The target is a bacterial DNA-binding transcriptional regulator of the ArsR family.

Target sequence: MEKLDAIAALSALAQDTRLDIFRLLVEAGPDGLPAGRIGERLGLPLTTLSFHLNQLKQANLVSFRRESRSLIYSASYPTMKALMGYLSENCCEGDPAACGIGACDPALVPPGIDDETSSRPRVR

Starting nanobody, numbered sequentially: QVQLVETGGGLVQPGGSLRLSCTASGFTSSNSYMNWVRQAPGKGLEWLSGINLKNGKIYYVDSVKGRFTISRDNAKNTLYLQMNSLQPDDTAVYFCARNDYDEDDDYDYEWYWGQGTQVTVSS

A model of the two together, with the target as the first chain:
Amino acid sequence: MEKLDAIAALSALAQDTRLDIFRLLVEAGPDGLPAGRIGERLGLPLTTLSFHLNQLKQANLVSFRRESRSLIYSASYPTMKALMGYLSENCCEGDPAACGIGACDPALVPPGIDDETSSRPRVR
Amino acid sequence: QVQLVETGGGLVQPGGSLRLSCTASGFTSSNSYMNWVRQAPGKGLEWLSGINLKNGKIYYVDSVKGRFTISRDNAKNTLYLQMNSLQPDDTAVYFCARNDYDEDDDYDYEWYWGQGTQVTVSS
């Protein structure tokens, strides 16, 4: 991930509603949620939600797939992983344990690689 | 072809008022929202207000509630934004934007944009 890509992602997340949307999609997992379900969960008007989803998509933080007549939105786990990796790159002079940072991006979970959730499913 | 044209921007003193207009043409569906969005110099897009063209429901971002009023003239297919108590940080390009929806709420939300109109609030 390049510096400009990281700035774009951070800028898109630096907004109250977009942060809530992104966190909800991260919790939903790779299956994602249809836009109407997201709006229902967050109490958002559809036009406001659609605006924010478009901003997140332009920053590569979310993607969508078509299922029948629906668009299903999901968090981009590769982008999230790359951003976290960028922010923690070379942390503590290459010794993450010295700072209490357990997962600076080199740890991947081997089975069923879907390119997300690679190492730390602890947060619940 | 679809078209959105904003007018009514300009220079105004702090505390002043301005009314923006947006004329829409070429659209064939009423399952839509019309919106005002702004972009301050060097900043990202900020959604301000929207109106559902089918049921008339109106929405505002909290930062403009009580100062800005969205309205529509159905006969003229024109959207308005009345802006009162303007301050220097309201300086931006203001865009009219339209997004379509399906009544099932699961359809593609395509966005259409006008060219924008400049509003400058200068003390």
């Amino acid at each position: 991930m390049e510096k400009l890509d990281a700035i774009a992602a951070l800028s898109a997340l630096a907004q109250d509603t977009r942060l809530d949307i992104f966190r909800l999609l991260v919790e939903a997992g790779p299956d994602g949620l249809p836009a109407g379900r997201i709006g229902e969960r967050l109490g958002l008007p559809l036009t406001t939600l659609s605006f924010h989803l478009n901003q997140l998509k332009q920053a590569n933080l979310v993607s969508f797939r078509r299922e029948s007549r629906s668009l299903i939105y999901s968090a981009s786990y590769p982008t999230m992983k790359a951003l976290m990796g960028y922010l923690s790159e070379n942390c503590c002079e290459g010794d993450p344990a010295a700072c209490g940072i357990g997962a600076c991006d080199p740890a991947l979970v081997p089975p069923g690689i879907d390119d997300e959730t690679s190492s730390r499913p602890r947060v619940r | 072809q679809v078209q959105l044209v904003e007018t009514g921007g300009g220079l105004v003193q702090p505390g002043g008022s301005l009314r923006l207009s947006c004329t829409a043409s070429g659209f064939t569906s009423s399952n839509s929202y019309m919106n005002w969005v702004r972009q301050a110099p060097g900043k990202g897009l900020e959604w301000l207000s929207g109106i559902n063209l089918k049921n008339g429901k109106i929405y505002y971002v909290d930062s403009v509630k009580g100062r800005f009023t969205i309205s529509r003239d159905n006969a003229k297919n024109t959207l308005y934004l009345q802006m009162n108590s303007l301050q220097p940080d309201d300086t931006a390009v203001y865009f009219c934007a339209r997004n379509d929806y399906d009544e099932d709420d699961d359809y593609d939300y395509e966005w259409y944009w006008g060219q924008g109109t400049q509003v400058t609030v200068s003390s």

Every structure and binding outcome here is a computational prediction, not a measurement.

## Design 1

Problem: The starting nanobody is the first template. Its Ser30 in CDR1 has no steady target contact, and Tyr109 in CDR3 grazes target Ser50. What does p.Ser30Arg + p.Tyr109Phe do?

Solution: Computed binding is essentially unchanged, so the template stays. Arg30 finds no steady partner, while Phe109 rests against target Ser50, Leu53 and Tyr73. Binder Asn99 loses its hydrogen bond to target Thr47, possibly offsetting that gain.

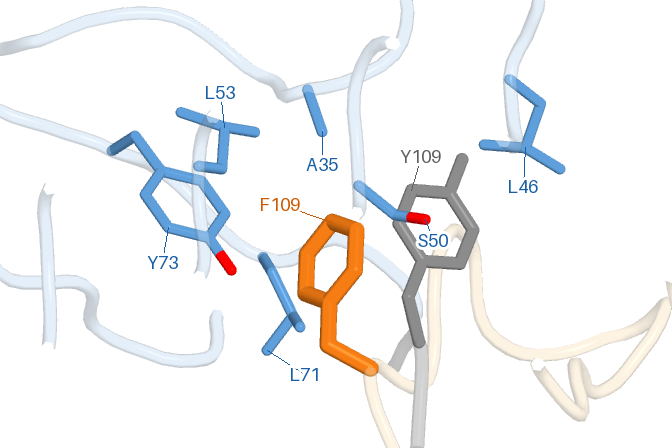
The swap p.Tyr109Phe near target Ser50, Leu53 and Tyr73, with the old side chain gray, the new one orange and target residues blue. Only one of the repeated predictions is pictured each time, with dashes for its possible hydrogen bonds; some don't hold up in repeat predictions, and the text doesn't count them.

## Design 2

Problem: Binder Trp111 in CDR3 hydrogen-bonds to target Ser50 and lies against both Ser50 and Phe51, in a helix. What follows from p.Trp111Ser?

Solution: Computed binding goes down sharply, and the swap is dropped. No reliable bound arrangement emerges. Serine is probably too small to replace the broad indole ring.

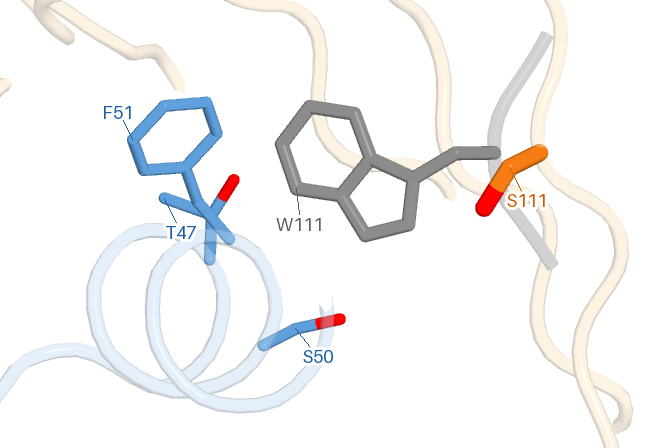
The swap p.Trp111Ser, overlaid on the template's pose beside target Thr47, Ser50 and Phe51.

## Design 3

Problem: Binder Tyr109 skims target Ser50, while Trp111 engages target Ser50 and Phe51. How does p.Tyr109Val + p.Trp111Tyr fare?

Solution: The pair is predicted to destabilize the complex greatly and is discarded. Val109 makes no lasting contact. Tyr111 meets target Phe51 and Asn54, hydrogen-bonding to the Phe51 backbone instead of Ser50. Losing that hold on Ser50 may matter, though the swaps are not separated here.

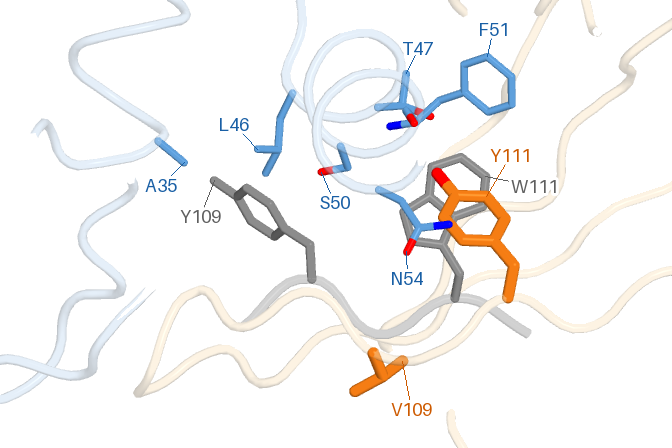
The swaps p.Tyr109Val + p.Trp111Tyr near target Ser50, Phe51 and Asn54.

## Design 4

Problem: Binder Asn35 in CDR1 hydrogen-bonds to target Thr47, and Tyr107 in CDR3 brushes target Leu71. What happens with p.Asn35Gly + p.Tyr107Leu?

Solution: Computed binding falls steeply, and the template stands. The nanobody cannot be placed with confidence. Glycine cannot supply a side-chain hydrogen bond, a plausible cause, but either swap could be responsible.

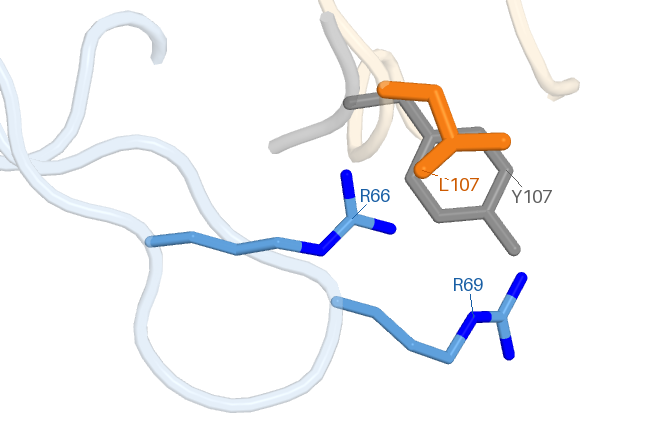
The swap p.Tyr107Leu, overlaid on the template's pose near target Arg66 and Arg69.

## Design 5

Problem: Binder Asn55 in CDR2 has no steady partner, and Asp108 in CDR3 just reaches target Leu71. What is the effect of p.Asn55Asp + p.Asp108Ile?

Solution: Computed binding goes up, and this design becomes the template. Asp55 still lacks a partner, and Ile108 lightly touches target Ser50 and Leu71. Binder Trp111 gains target Asn54, while framework Trp47 loses target Thr48. Removing a charge beside a leucine may help, but these modest contacts do not clearly explain the gain.

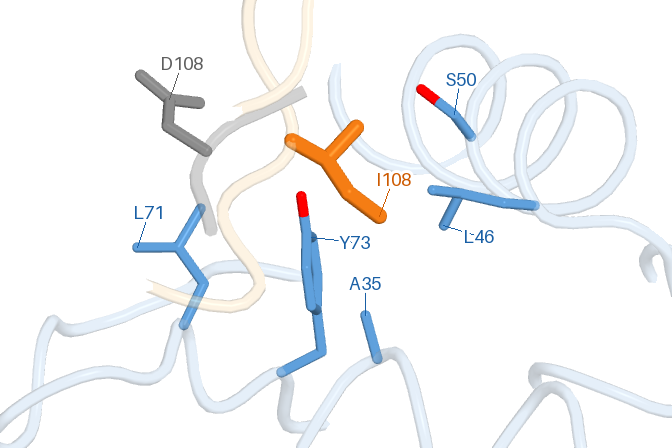
The swap p.Asp108Ile near target Ser50, Leu71 and Tyr73.

## Design 6

Problem: Binder Tyr109 still grazes target Ser50, and Trp111 now spans target Ser50, Phe51 and Asn54. What does p.Tyr109Ser + p.Trp111Ser bring?

Solution: A large destabilization is predicted, so neither swap is kept. Neither serine holds a target contact, and binder Trp47 leaves target Thr47. Binder Asp106 gains contact with target Pro34 and a hydrogen bond to the Gly36 backbone, apparently too little to replace the aromatic packing.

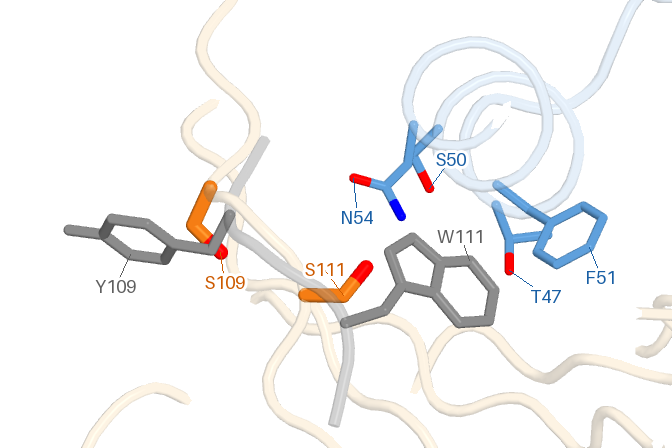
The swaps p.Tyr109Ser + p.Trp111Ser beside target Ser50, Phe51 and Asn54.

## Design 7

Problem: Binder Trp111 hydrogen-bonds to target Ser50 and also covers Phe51 and Asn54. How does p.Trp111Tyr fare alone?

Solution: Computed binding goes far down, and tryptophan stays. Tyr111 still meets target Ser50 and Phe51, but loses Asn54 and redirects its hydrogen bond to the Thr47 backbone. New contacts from binder Trp47 and Asp106 do not compensate. The site seems to need the indole's particular shape and hydrogen-bond geometry, beyond simply an aromatic ring.

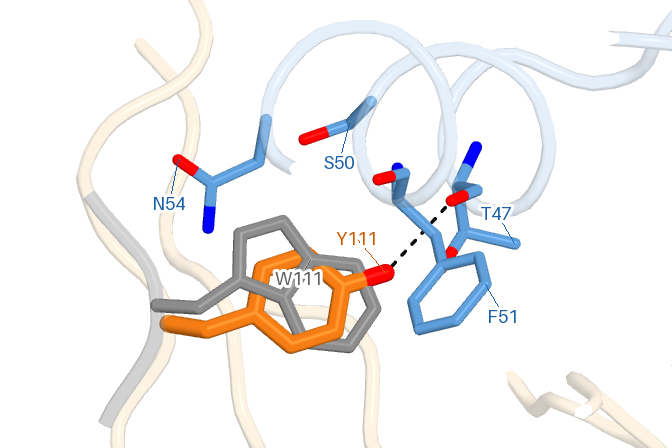
The swap p.Trp111Tyr with target Thr47, Ser50, Phe51 and Asn54.

## Design 8

Problem: Binder Tyr33 in CDR1 lies against target Leu46 and Thr47, and Tyr107 now rests on target Leu71. What results from p.Tyr33Asn + p.Tyr107Leu?

Solution: The swaps are predicted to destabilize the complex and are set aside. Asn33 keeps only target Thr47, which binder Trp47 loses, and Leu107 merely skims target Leu46, Arg69 and Leu71. Poorer coverage of either target leucine could explain the decline.

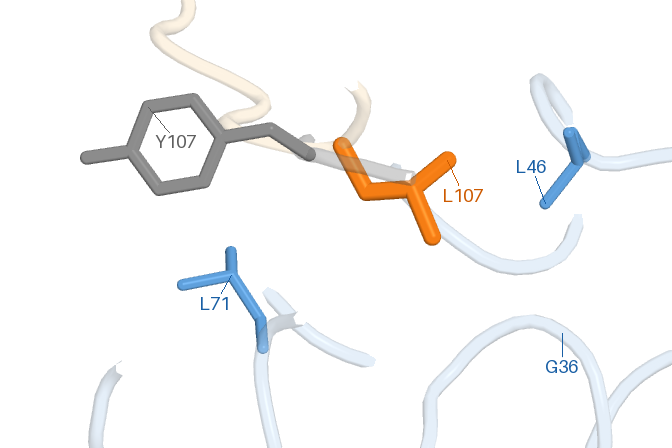
The swap p.Tyr107Leu near target Gly36, Leu46 and Leu71.

## Design 9

Problem: Binder Asp105 in CDR3 sits against Arg69 in a target loop. What does p.Asp105Leu do?

Solution: Computed binding holds roughly level, and the template is retained. Leu105 touches the same arginine, suggesting that this contact does not require a negative charge.

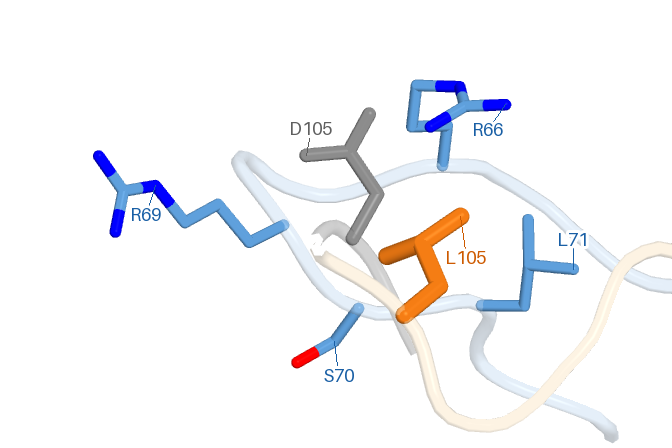
The swap p.Asp105Leu beside target Arg66, Arg69 and Ser70.

## Design 10

Problem: In the current template, binder Asn99 in CDR3 hydrogen-bonds to target Ser50. What happens with p.Asn99Leu?

Solution: This swap is predicted to stabilize the complex and joins the template. Leu99 nestles against target Leu46 and Thr47, although binder Trp47 loses target Thr47 and binder Trp111 loses target Asn54. Nonpolar packing on this part of the helix seems worth more than the former hydrogen bond.

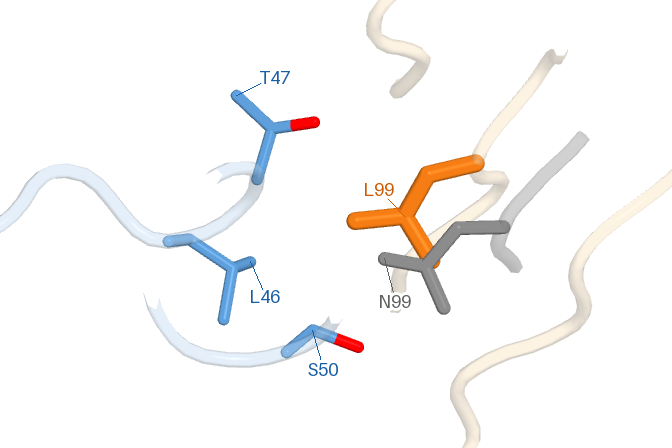
The swap p.Asn99Leu with target Leu46, Thr47 and Ser50.

## Design 11

Problem: Binder Tyr33 covers target Leu46 and Thr47, while the backbone of Asp104 in CDR3 hydrogen-bonds to target Arg69. How does p.Tyr33Lys + p.Asp104Glu fare?

Solution: Computed binding drops heavily, so both swaps are rejected. There is no dependable pose to inspect. A charged lysine may suit target Leu46 poorly, though Glu104 could also contribute.

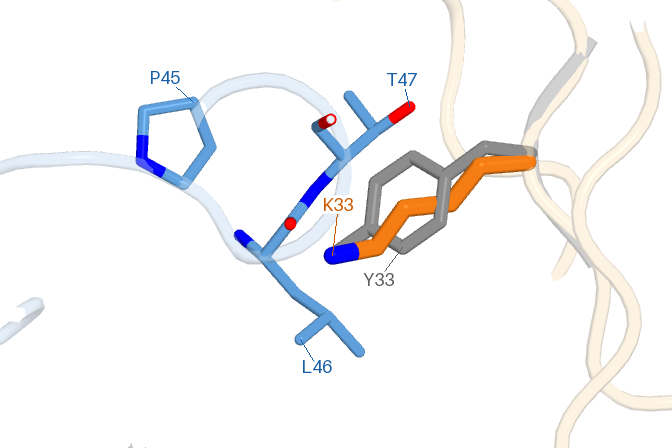
The swap p.Tyr33Lys, overlaid on the template's pose beside target Pro45, Leu46 and Thr47.

## Design 12

Problem: Binder Asp105 still leans on target Arg69. What follows from p.Asp105Tyr?

Solution: Predicted stability hardly moves, and aspartate remains. Tyr105 also contacts target Arg69, so the position appears tolerant of quite different sizes and chemistries.

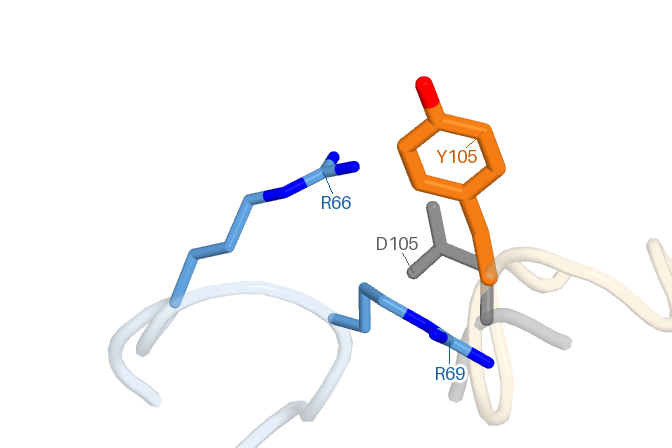
The swap p.Asp105Tyr near target Arg66 and Arg69.

## Design 13

Problem: Binder Tyr33 and Leu99 both press against target Leu46 and Thr47. What is the effect of p.Tyr33Thr + p.Leu99Tyr?

Solution: The complex is predicted to be strongly destabilized, and the template stays. Thr33 reaches only target Thr47, while Tyr99 meets target Leu46 and Ser50. Binder Asn35 and Trp111 lose their hydrogen bonds to the helix. Shrinking one side chain while enlarging the other may disturb the surrounding fit.

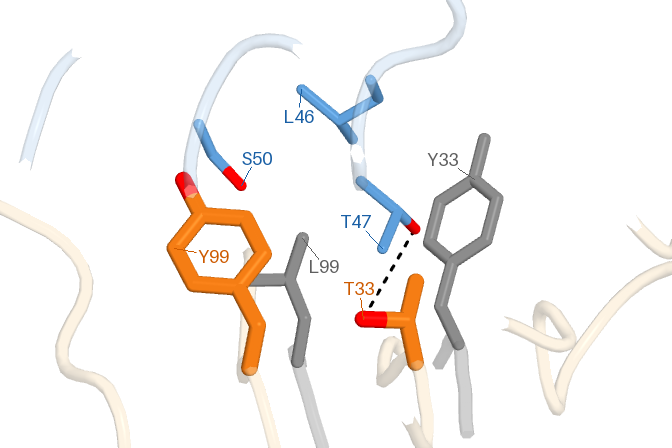
The swaps p.Tyr33Thr + p.Leu99Tyr with target Leu46, Thr47 and Ser50.

## Design 14

Problem: Binder Tyr59 in CDR2 rests on target Pro45, just before the helix. What does p.Tyr59Asn do?

Solution: Computed binding goes down by a wide margin, so tyrosine is kept. Asn59 scarcely reaches the proline, although binder Leu99 adds contact with target Ser50. Aromatic faces pair well with proline rings, and asparagine probably cannot reproduce that fit.

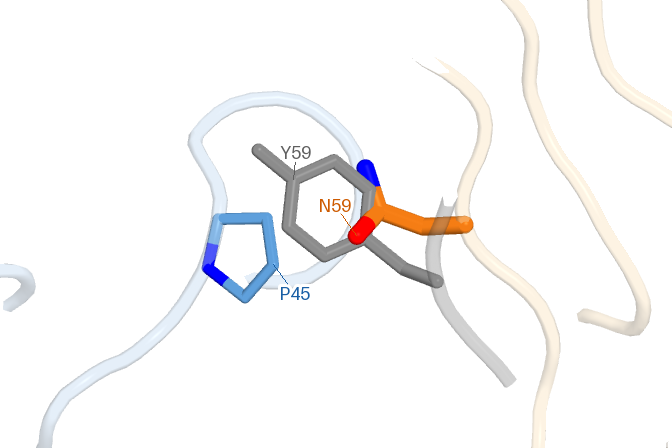
The swap p.Tyr59Asn beside target Pro45.

## Design 15

Problem: Binder Asp105 contacts target Arg69, and Trp111 engages target Ser50 and Phe51. What results from p.Asp105Gln + p.Trp111Gln?

Solution: The pair is predicted to destabilize the complex severely and is dropped. No trustworthy pose appears. Since position 105 tolerates other swaps, loss of the indole is the likelier cause.

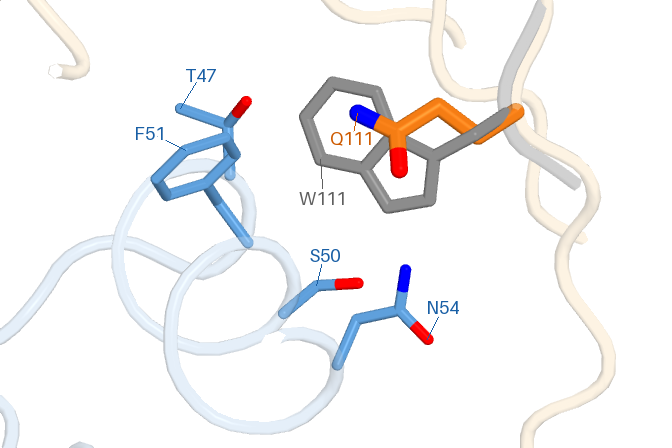
The swap p.Trp111Gln, overlaid on the template's pose near target Ser50, Phe51 and Asn54.

## Design 16

Problem: Binder Asn52 in CDR2 has no steady contact. In CDR3, the backbones of Asp104 and Asp106 hydrogen-bond to target Arg69, and Asp106 also touches target Ser70. How does p.Asn52Glu + p.Asp104Tyr + p.Asp106Glu fare?

Solution: Computed binding goes up, and all three swaps enter the template. Glu52 has no steady partner, and Tyr104 only brushes target Arg69. Glu106 keeps the aspartate's contacts and adds hydrogen bonds to the backbones of target Gly36 and Leu71. Its longer reach may explain the gain, but no design isolates it.

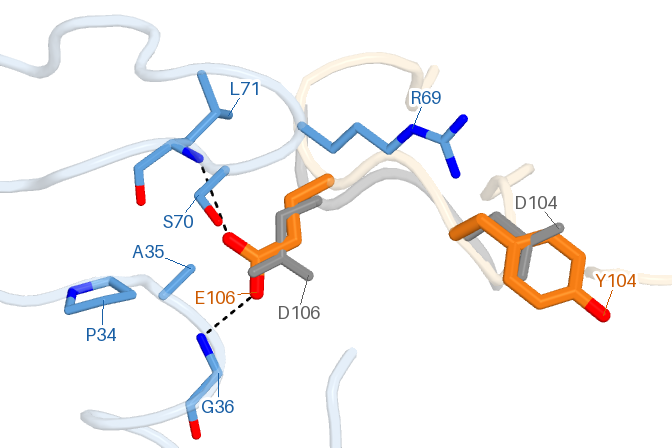
The swaps p.Asp104Tyr + p.Asp106Glu near target Gly36, Arg69, Ser70 and Leu71.

## What the predictions favor

Design 16 is the best overall, with computed binding far above the start and a confidently predicted interface. It carries p.Asn52Glu + p.Asn55Asp + p.Asn99Leu + p.Asp104Tyr + p.Asp106Glu + p.Asp108Ile.

Final sequence: QVQLVETGGGLVQPGGSLRLSCTASGFTSSNSYMNWVRQAPGKGLEWLSGIELKDGKIYYVDSVKGRFTISRDNAKNTLYLQMNSLQPDDTAVYFCARLDYDEYDEYIYEWYWGQGTQVTVSS

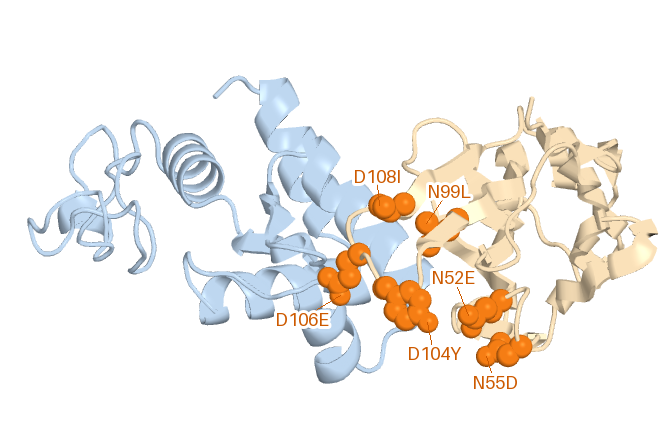
The whole final complex, with the target pale blue, the binder pale orange and side chains that differ from the start as orange spheres.

The predictions favor aromatic and nonpolar cover from target Pro45 to Phe51. The clearest preferences are binder Trp111 on target Ser50 and Phe51, Tyr59 on target Pro45, and Leu99 on target Leu46 and Thr47. Binder Tyr33 and the hydrogen-bonding Asn35 also appear worth keeping, though that evidence comes from combined swaps. Framework Val37, Leu45, Trp47 and Trp113 surround target Phe51 but are untested.

At the neighboring target strands and loop, the favored design uses binder Glu106 for hydrogen bonds to the target backbone and Tyr107 to cover target Arg66 and Leu71. Binder position 105 accepts aspartate, leucine or tyrosine about equally.

The predictions argue against replacing binder Trp111, even with tyrosine, and against exchanging the rings at 59 and probably 33 for small polar or charged side chains.